# Interface mutations in a nanobody against a BlaI/MecI/CopY family regulator

The starting design was a 115-residue nanobody (VHH) modelled against a BlaI/MecI/CopY family transcriptional regulator from Bacillota. All structures and outcomes were computed, and none was measured experimentally.

Target sequence: MNHSIKRLPDGEFAILKIIWHLPNPTTSAQIMEKLGEDNHWKPQTLLTVLARLTEKGFLESVRKGRERQYTALISEEEYLEVETSDFLKRYSGHSMGGFVKTLFSSNSFSENELDELRNLLNQKE

Starting design: QLQLVESGGGLVQAGGSMRLSCAASRNFPPFRMGWHRQAPGKQRELVAKILGDILLYADSVKGRFTISRDNTKNTVYLQMNSLKVEDTAVYYCAAWPLDDGVLYWGQGTQVTVSS

Predicted starting complex, target first:
């Protein structure tokens, strides 16, 4: 009844985030290149994560020639809408002012980000 | 484990109407189901979705399409009115089950709008 949506493990989300910012379709080699030289990813581990994301319905995988190509099946915006909706539903019954106050008191935002948030809050629909 | 079966697609003239259905193969609450579409050469895009009590629509279909659900039949519907040639696509049902974290897709149903 009150089940939260099961979120992707952090490693899987990190790779999906990379894929959203690459041209579709993409390859494991292109993902490794985007991860950079300082990453801790082994190619075999990346392939396992890509297979899991495909099995979970977030990627489509097609073999083309000698390599496998991956395409994200939903956008980053859509994924985040679902997670945000679930979070806000759980926060239901609490003041949105209280939630915003918590954001300002946490050190999660830079001063520039706080100014941008203030500007958005002063804008009316 | 969960199968989604779309139906109701086909050929329709511009300005016409069509209703798509998506039935879940098991008892599955439809409160996180929706419709995506993919036109030839384009990427899959959201059309409409239900998130709990909230209904969301792509801007391109607002006012023309209506998503609804029948919880007793584990089914979601997409009523498409005032259809345009640019609505031509394969329409996919999608579902996010609460308990397994898997995004399920149907096989798709073709909608073709002729002028």
């Amino acid at each position: 009844m009150n089940h939260s949506i099961k979120r992707l493990p952090d490693g899987e989300f990190a790779i999906l985030k990379i894929i959203w910012h690459l041209p579709n379709p993409t390859t494991s080699a292109q993902i490794m290149e985007k991860l950079g030289e300082d990453n801790h990813w082994k190619p075999q581990t990346l392939l396992t994560v890509l297979a899991r994301l495909t099995e979970k319905g977030f990627l489509e995988s097609v073999r083309k020639g000698r390599e496998r190509q991956y395409t994200a099946l939903i956008s980053e915006e859509e994924y985040l809408e679902v997670e945000t909706s679930d979070f806000l539903k759980r926060y239901s019954g609490h003041s949105m002012g209280g939630f915003v106050k918590t954001l300002f008191s946490s050190n999660s935002f830079s001063e520039n980000e706080l100014d941008e948030l203030r500007n958005l809050l002063n804008q009316k629909e | 484990q969960l199968q989604l079966v779309e139906s109701g697609g086909g050929l329709v003239q511009a300005g016409g109407s069509m209703r798509l259905s998506c039935a879940a193969s098991r008892n599955f609450p439809p409160f996180r189901m929706g419709w995506h579409r993919q036109a030839p050469g384009k990427q899959r895009e959201l059309v409409a979705k239900i998130l709990g009590d909230i209904l969301l629509y792509a801007d391109s279909v607002k006012g023309r399409f209506t998503i609804s659900r029948d919880n007793t039949k584990n089914t979601v519907y997409l009523q498409m009115n005032s259809l345009k040639v640019e609505d031509t696509a394969v329409y996919y049902c999608a579902a996010w089950p609460l308990d397994d974290g898997v995004l399920y897709w149907g096989q798709g149903t073709q909608v073709t709008v002729s002028s």

Residues are numbered sequentially along each chain, not by an antibody scheme. In the binder's CDR3 loop, Trp96 lay against a hydrophobic patch formed by target Ile5, Phe58, Ile74, Tyr79 and Val82. Binder Val102, Leu103 and Trp105 covered the adjoining surface around target Lys56 and Gly57. Binder Arg32, Arg44 and Lys49 formed salt bridges with target Asp86, Glu60 and Glu78, respectively.

Each trial was built on, and compared with, the best design so far, called the template.

## Trial 1: W96I/V102D

The W96I/V102D variant showed far poorer predicted binding. In the template's CDR3, Trp96 covered the hydrophobic patch and Val102 rested against target Lys56, whereas the variant could not be placed reliably. Isoleucine offers much less surface than tryptophan, and aspartate is costly to bury, so either mutation could have contributed.

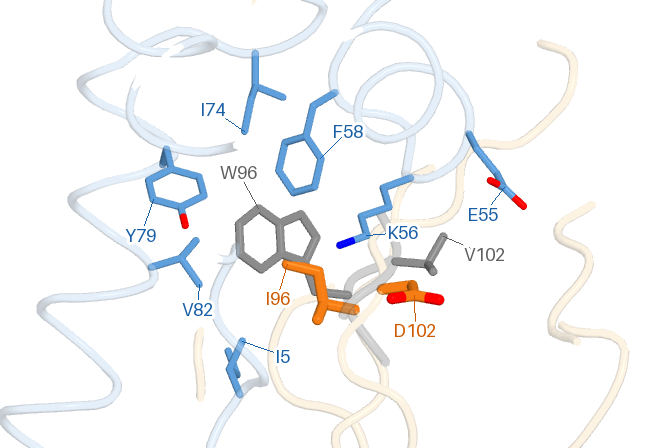
W96I/V102D overlaid on the template pose, with old side chains in gray, new ones in orange and target residues, including Lys56, Phe58 and Tyr79, in blue. Dashes in these pictures mark polar contacts in a single prediction; a bond that most other predictions lack is treated as absent in the text.

## Trial 2: L56Y/V102E

For L56Y/V102E, computed binding was much lower. Binder Leu56 in CDR2 had only grazed target Glu81, while Val102 lay against target Lys56. No dependable pose emerged, so an acid at position 102 again gave no sign of pairing usefully with that lysine.

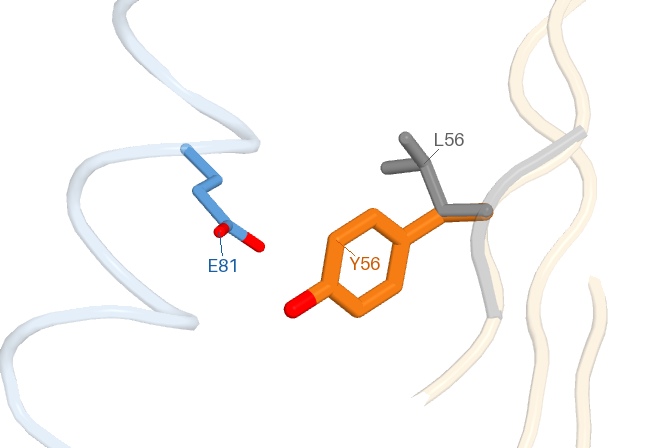
L56Y overlaid on the template pose beside target Glu81.

## Trial 3: D100E/L103H

D100E/L103H was classified as strongly reducing predicted affinity. In CDR3, Asp100 had scarcely reached target Lys6, but Leu103 shared a backbone hydrogen bond with target Lys56 and contacted Gly57, Phe58 and Ile74. The variant's placement was uncertain, plausibly because polar histidine suited this nonpolar surface poorly.

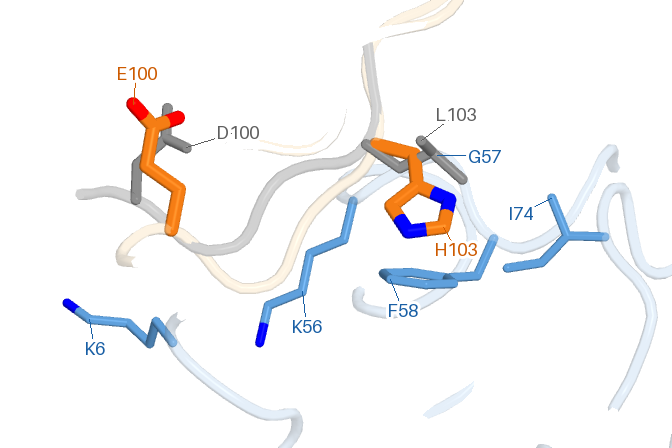
D100E/L103H overlaid on the template pose near target Lys6, Lys56, Phe58 and Ile74.

## Trial 4: L56I/D99Y

The prediction marked L56I/D99Y as strongly affinity-reducing. Binder Leu56 and Asp99 had made only marginal contact with target Glu81 and Lys6, respectively, and the variant had no reliable pose. These contacts did not explain so large a loss.

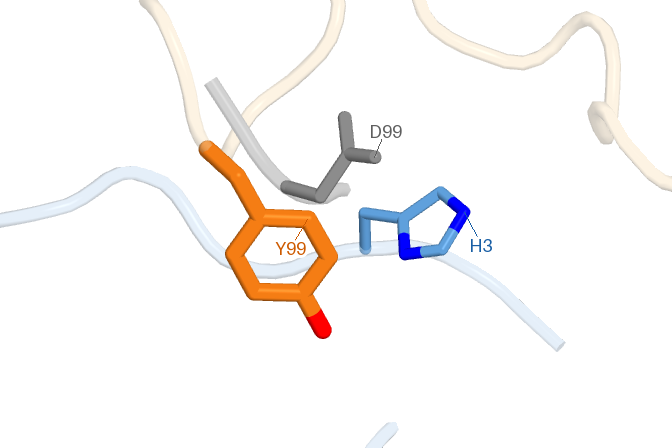
D99Y beside target His3.

## Trial 5: R32G/K49E/L98I

Modelled affinity after R32G/K49E/L98I stood far below that of the template. Arg32 in CDR1 and Lys49 in CDR2 had paired with target Asp86 and Glu78, while Leu98 in CDR3 skimmed the target's N-terminal segment. Removing two positive charges and adding a negative one opposite an acidic helix may explain why no clear binding mode remained.

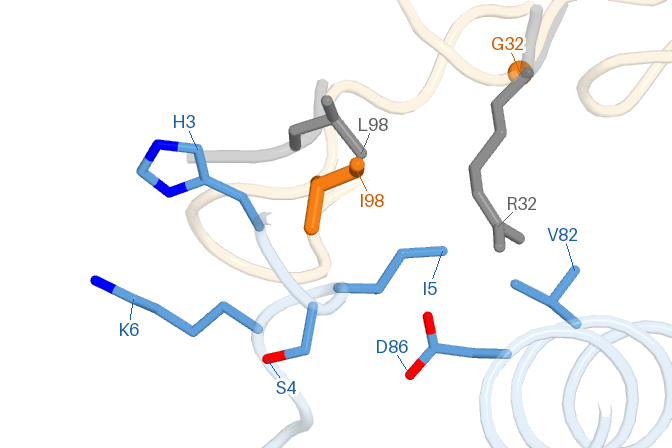
R32G/L98I overlaid on the template pose near target Ile5, Val82 and Asp86.

## Trial 6: R32M/W96I

The R32M/W96I variant showed poorer predicted binding. It lacked both the charge that had paired with target Asp86 and the rings that had covered the hydrophobic patch, and its own contacts could not be assigned. Both W96I variants had now lost ground, although neither isolated that mutation.

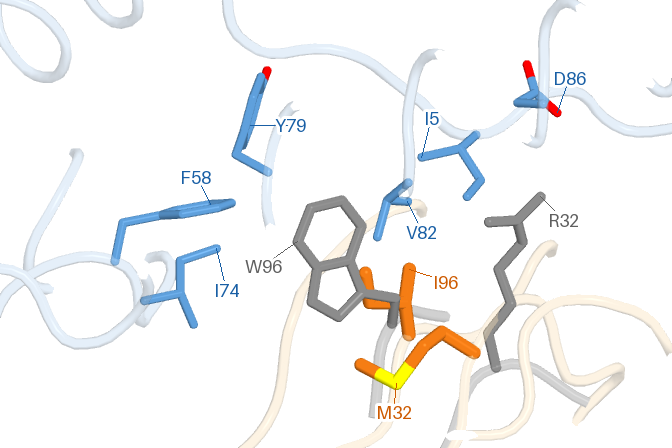
R32M/W96I overlaid on the template pose near target Phe58, Tyr79 and Asp86.

## Trial 7: L51I/V102E

For L51I/V102E, predicted binding was much lower. Binder Leu51 in CDR2 had touched target Ser85 and Val102 had touched target Lys56, but the variant found no convincing position. A third loss involving an acid at position 102 suggested that valine's nonpolar contact was worth more than a possible salt bridge.

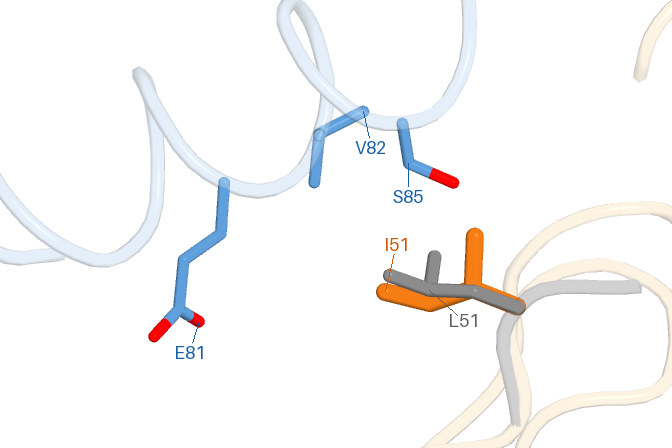
L51I overlaid on the template pose near target Glu81, Val82 and Ser85.

## Trial 8: W96I/L98S/V102E

W96I/L98S/V102E was classed as sharply reducing computed affinity. The mutations stripped hydrophobic surface from CDR3 where it had faced the target's central patch, N-terminal segment and Lys56. No trustworthy pose remained, and the three effects could not be separated.

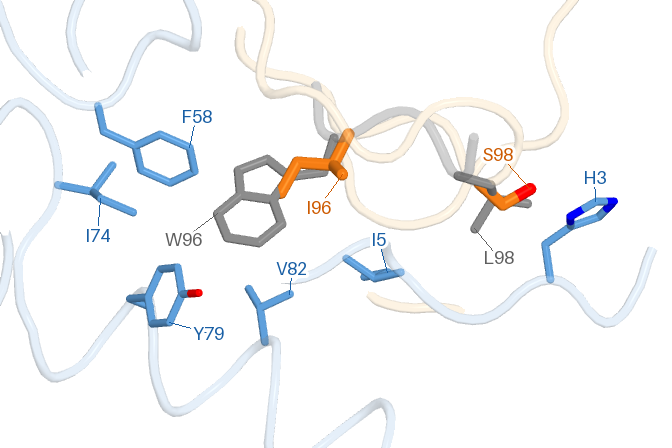
W96I/L98S overlaid on the template pose near target His3, Ile5, Phe58 and Tyr79.

## Trial 9: L56E/D100E

The prediction marked L56E/D100E as affinity-enhancing, and the variant became the template. Binder Glu100 brushed target Lys6 as aspartate had, and Glu56 brought a like charge close to target Glu81, so neither contact explained the gain. Binder Leu98 newly contacted target Val82, suggesting an indirect effect. The tolerance of D100E here also pointed to L103H as the likelier cause of the loss in trial 3.

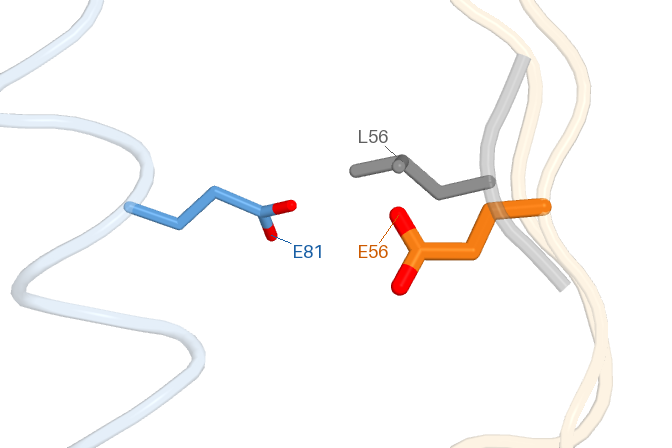
L56E beside target Glu81.

## Trial 10: L98F/D99S/G101L

Expected affinity after L98F/D99S/G101L fell far below that of the template. Binder Leu98 had contacted target Ile5 and Val82 and shared a backbone hydrogen bond with Lys6, while Asp99 and Gly101 made only glancing contacts. The variant could not be positioned with confidence. Added bulk or the loss of glycine's flexibility may have distorted CDR3.

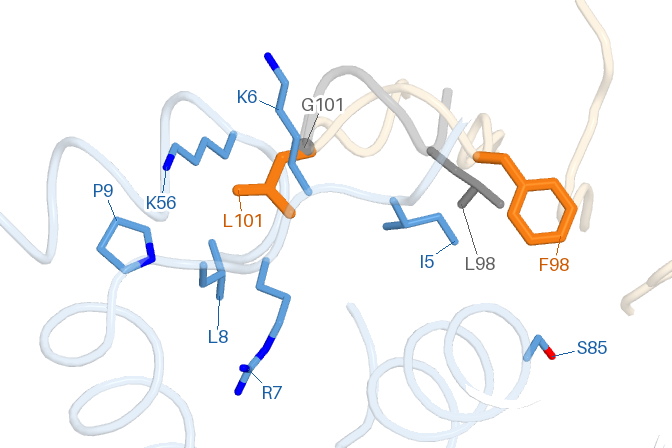
L98F/G101L near target Ile5, Lys6, Lys56 and Ser85.

## Trial 11: W96P/L103R

The W96P/L103R variant showed far poorer modelled binding. Binder Trp96 and Leu103 had together covered target Gly57, Phe58, Ile74, Tyr79 and Val82. Proline removes the aromatic surface and constrains the backbone, and arginine brings charge to a nonpolar site. Either could account for the lack of a defined pose.

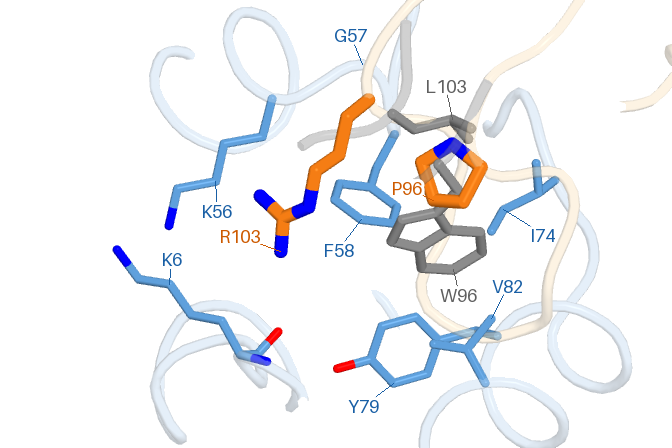
W96P/L103R overlaid on the template pose near target Gly57, Phe58, Ile74 and Tyr79.

## Trial 12: R32K/D99L

For R32K/D99L, computed binding was much lower. In this template, binder Arg32 paired with target Glu78, and Asp99 lay loosely against target His3, Ser4 and Lys6. The variant's contacts were unresolved. Since lysine kept the positive charge, the result suggested a need for a polar residue at position 99, although lysine's shorter reach could also have mattered.

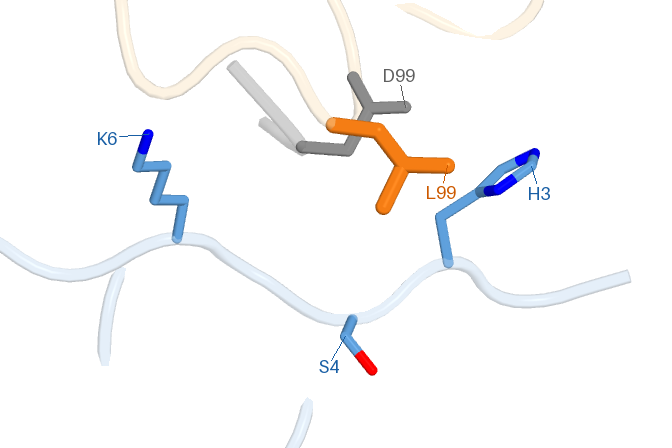
D99L overlaid on the template pose near target His3, Ser4 and Lys6.

## Trial 13: R32E/D99S/L103I

R32E/D99S/L103I was classified as greatly reducing predicted affinity. Binder Arg32 gave way to an acid that would be expected to repel its former partner, target Glu78. The mutations also altered side chains facing target Ser4 and Ile74, and without a reliable pose, repulsion remained only one possible cause.

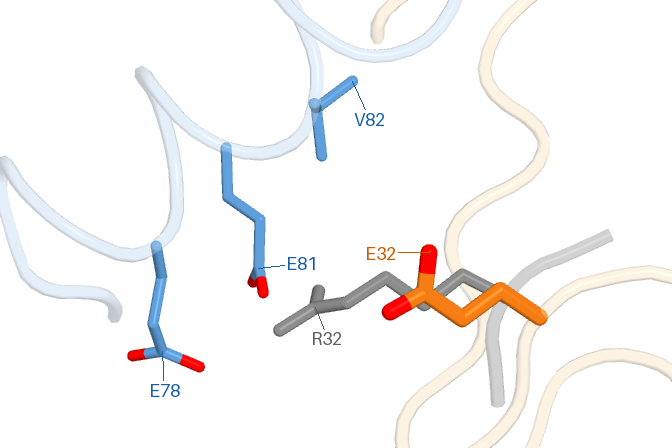
R32E overlaid on the template pose near target Glu78, Glu81 and Val82.

## Trial 14: L55I/L98Y

L55I/L98Y was predicted to enhance affinity and was carried forward. Binder position 55 in CDR2 had no persistent target contact before or after. Tyr98 exchanged leucine's contacts with target Ile5, Lys6 and Val82 for packing against His3 and Ser4 and a hydrogen bond to Lys89. Meanwhile, binder Phe31 gained contacts with target Ile5, Val82 and Ser85. Tyrosine, whose ring and hydroxyl suit this polar edge, was the likelier contributor, but it was not tested alone.

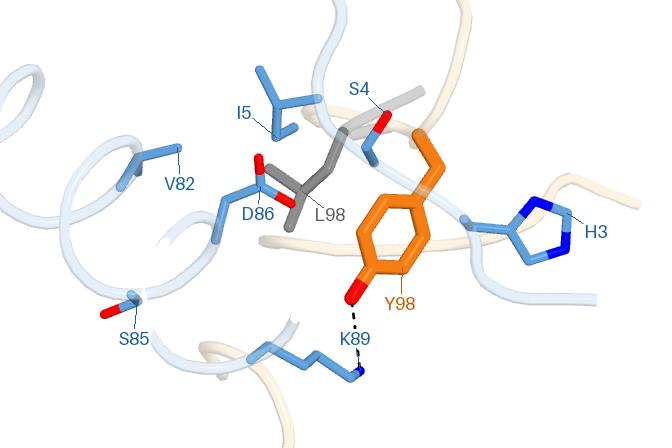
L98Y near target His3, Ser4, Ile5 and Lys89.

## Trial 15: Y98F/D99Y

Modelled affinity after Y98F/D99Y stood far below that of the new template. Phenylalanine lacked the hydroxyl that had bonded to target Lys89. Binder Asp99 had by now formed hydrogen bonds with target His3 and, through its backbone, Ser4, an arrangement that a bulky tyrosine may have disrupted. No credible pose was obtained.

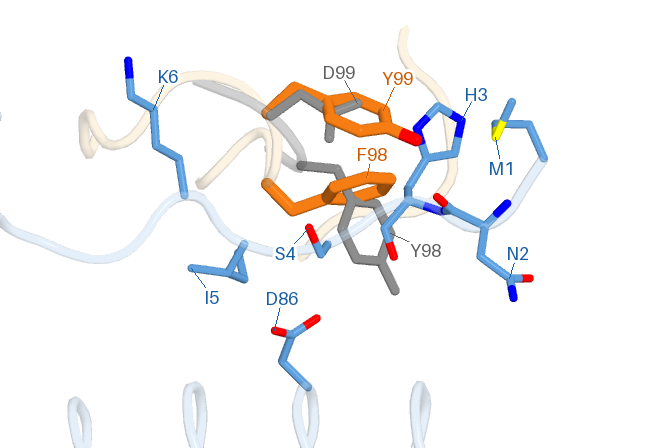
Y98F/D99Y overlaid on the template pose near target His3, Ser4 and Asp86.

## Trial 16: P29D/L103G

The P29D/L103G variant showed far poorer predicted binding. Pro29 in CDR1 had leaned on target His3, and Leu103 on target Gly57, Phe58 and Ile74. Glycine leaves no side chain to cover that surface, and both mutations could loosen their loops, consistent with the variant's uncertain placement.

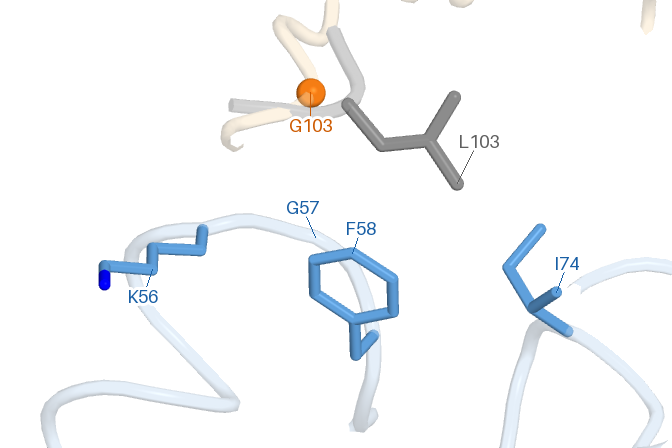
L103G near target Lys56, Gly57, Phe58 and Ile74.

## Trial 17: Y98F/L103I

For Y98F/L103I, computed binding was lower. Binder Ile103 kept all of leucine's contacts. Phe98 formed a backbone hydrogen bond with target Lys6 but lost tyrosine's contacts with His3, Ser4 and Lys89. Binder Pro29 also lost its packing against target His3, as did Phe31 against target Ile5 and Val82. This pattern suggested that the tyrosine hydroxyl helped to seat both CDR3 and CDR1, although a cost from L103I could not be excluded.

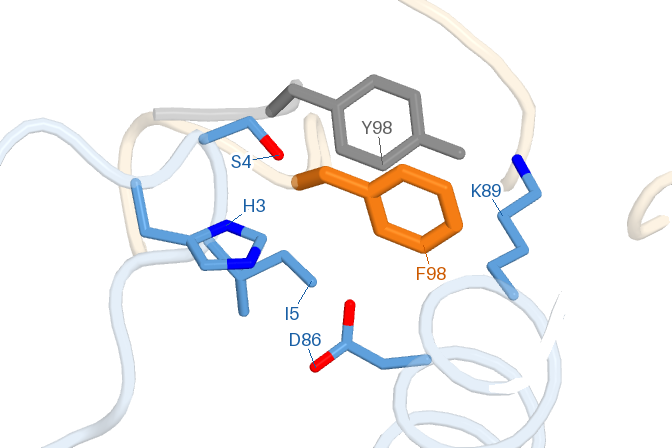
Y98F near target His3, Ser4 and Lys89.

## Trial 18: F31L/R32Y/E56K

F31L/R32Y/E56K was classified as enhancing predicted affinity and became the template. Binder Leu31 kept phenylalanine's contacts with target Ile5 and Val82 while giving up Ser85 and Asp86. Tyr32 replaced the salt bridge to target Glu78 with a hydrogen bond and packing, and still touched Val82.

Binder Lys56 turned a like-charge approach to target Glu81 into a salt bridge. Binder Leu46 and Lys49 also engaged target Glu78, and Leu51 reached target Val82, while Trp105 lost target Ile74. Better charge matching along the acidic helix plausibly helped, though no mutation was isolated.

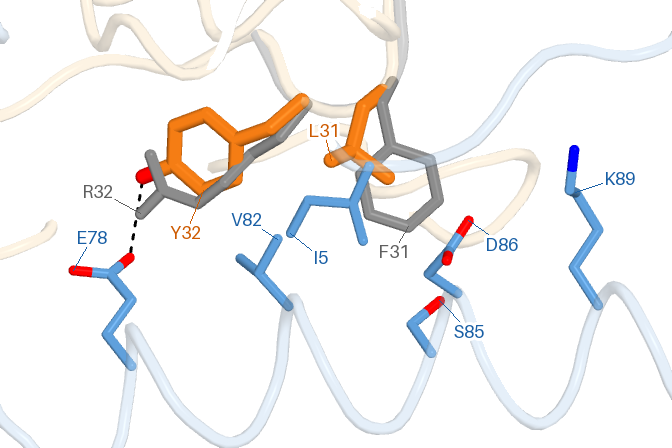
F31L/R32Y near target Ile5, Glu78, Val82 and Asp86.

## Trial 19: P29T/Y32R

The prediction marked P29T/Y32R as roughly affinity-neutral, and the template was retained. Binder Thr29 contacted target His3 as proline had, Arg32 restored a salt bridge to target Glu78, and Trp105 regained target Ile74. Tyrosine's packing was lost, as were the Leu46 contact and Lys49 salt bridge with target Glu78 and the packing of binder Lys56 against target Glu81. These changes appeared to offset one another.

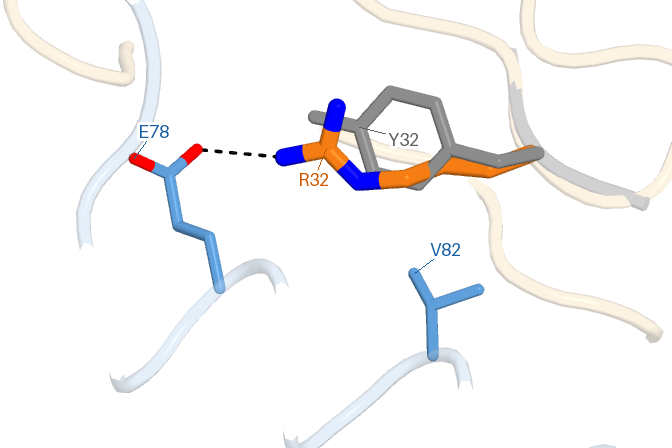
Y32R near target Glu78 and Val82.

## The final design and the target's preferences

The best design came from trial 18 and carried F31L/R32Y/L55I/L56K/L98Y/D100E relative to the start. Its predicted binding was far better than that of the starting design, and its interface was modelled with confidence.

Final design: QLQLVESGGGLVQAGGSMRLSCAASRNFPPLYMGWHRQAPGKQRELVAKILGDIIKYADSVKGRFTISRDNTKNTVYLQMNSLKVEDTAVYYCAAWPYDEGVLYWGQGTQVTVSS

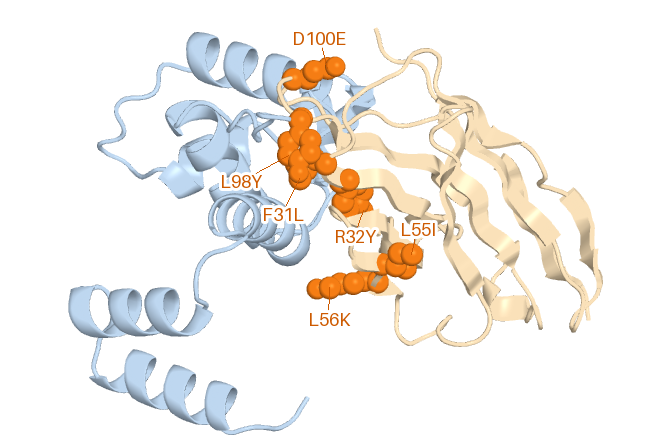
The final complex, with the target in pale blue, the binder in pale orange and side chains that differ from the start as orange spheres.

The predictions favored a hydrophobic center, with a large aromatic residue, Trp96, on target Ile5, Phe58, Ile74, Tyr79 and Val82. Beside it, aliphatic Val102 and Leu103, together with Trp105, covered the surface around target Lys56 and Gly57.

Along the target's acidic helix, they favored positive charges and hydrogen-bond donors. Binder Lys49 and Lys56 met target Glu78 and Glu81, tyrosine or arginine served at position 32, and Leu31 and Leu51 supplied nonpolar contact with target Val82. At the target's N-terminal His3 and Ser4, the preferred pair was binder Tyr98, with its hydroxyl, and the small, hydrogen-bonding Asp99.

The predictions disfavored variants with smaller residues at binder position 96, acids at 32, 49 or 102, histidine, arginine or glycine at 103, phenylalanine at 98, or any tested replacement of Asp99. Because every trial combined mutations, these preferences are inferences, best supported where they recurred, at positions 96, 99, 102 and 103.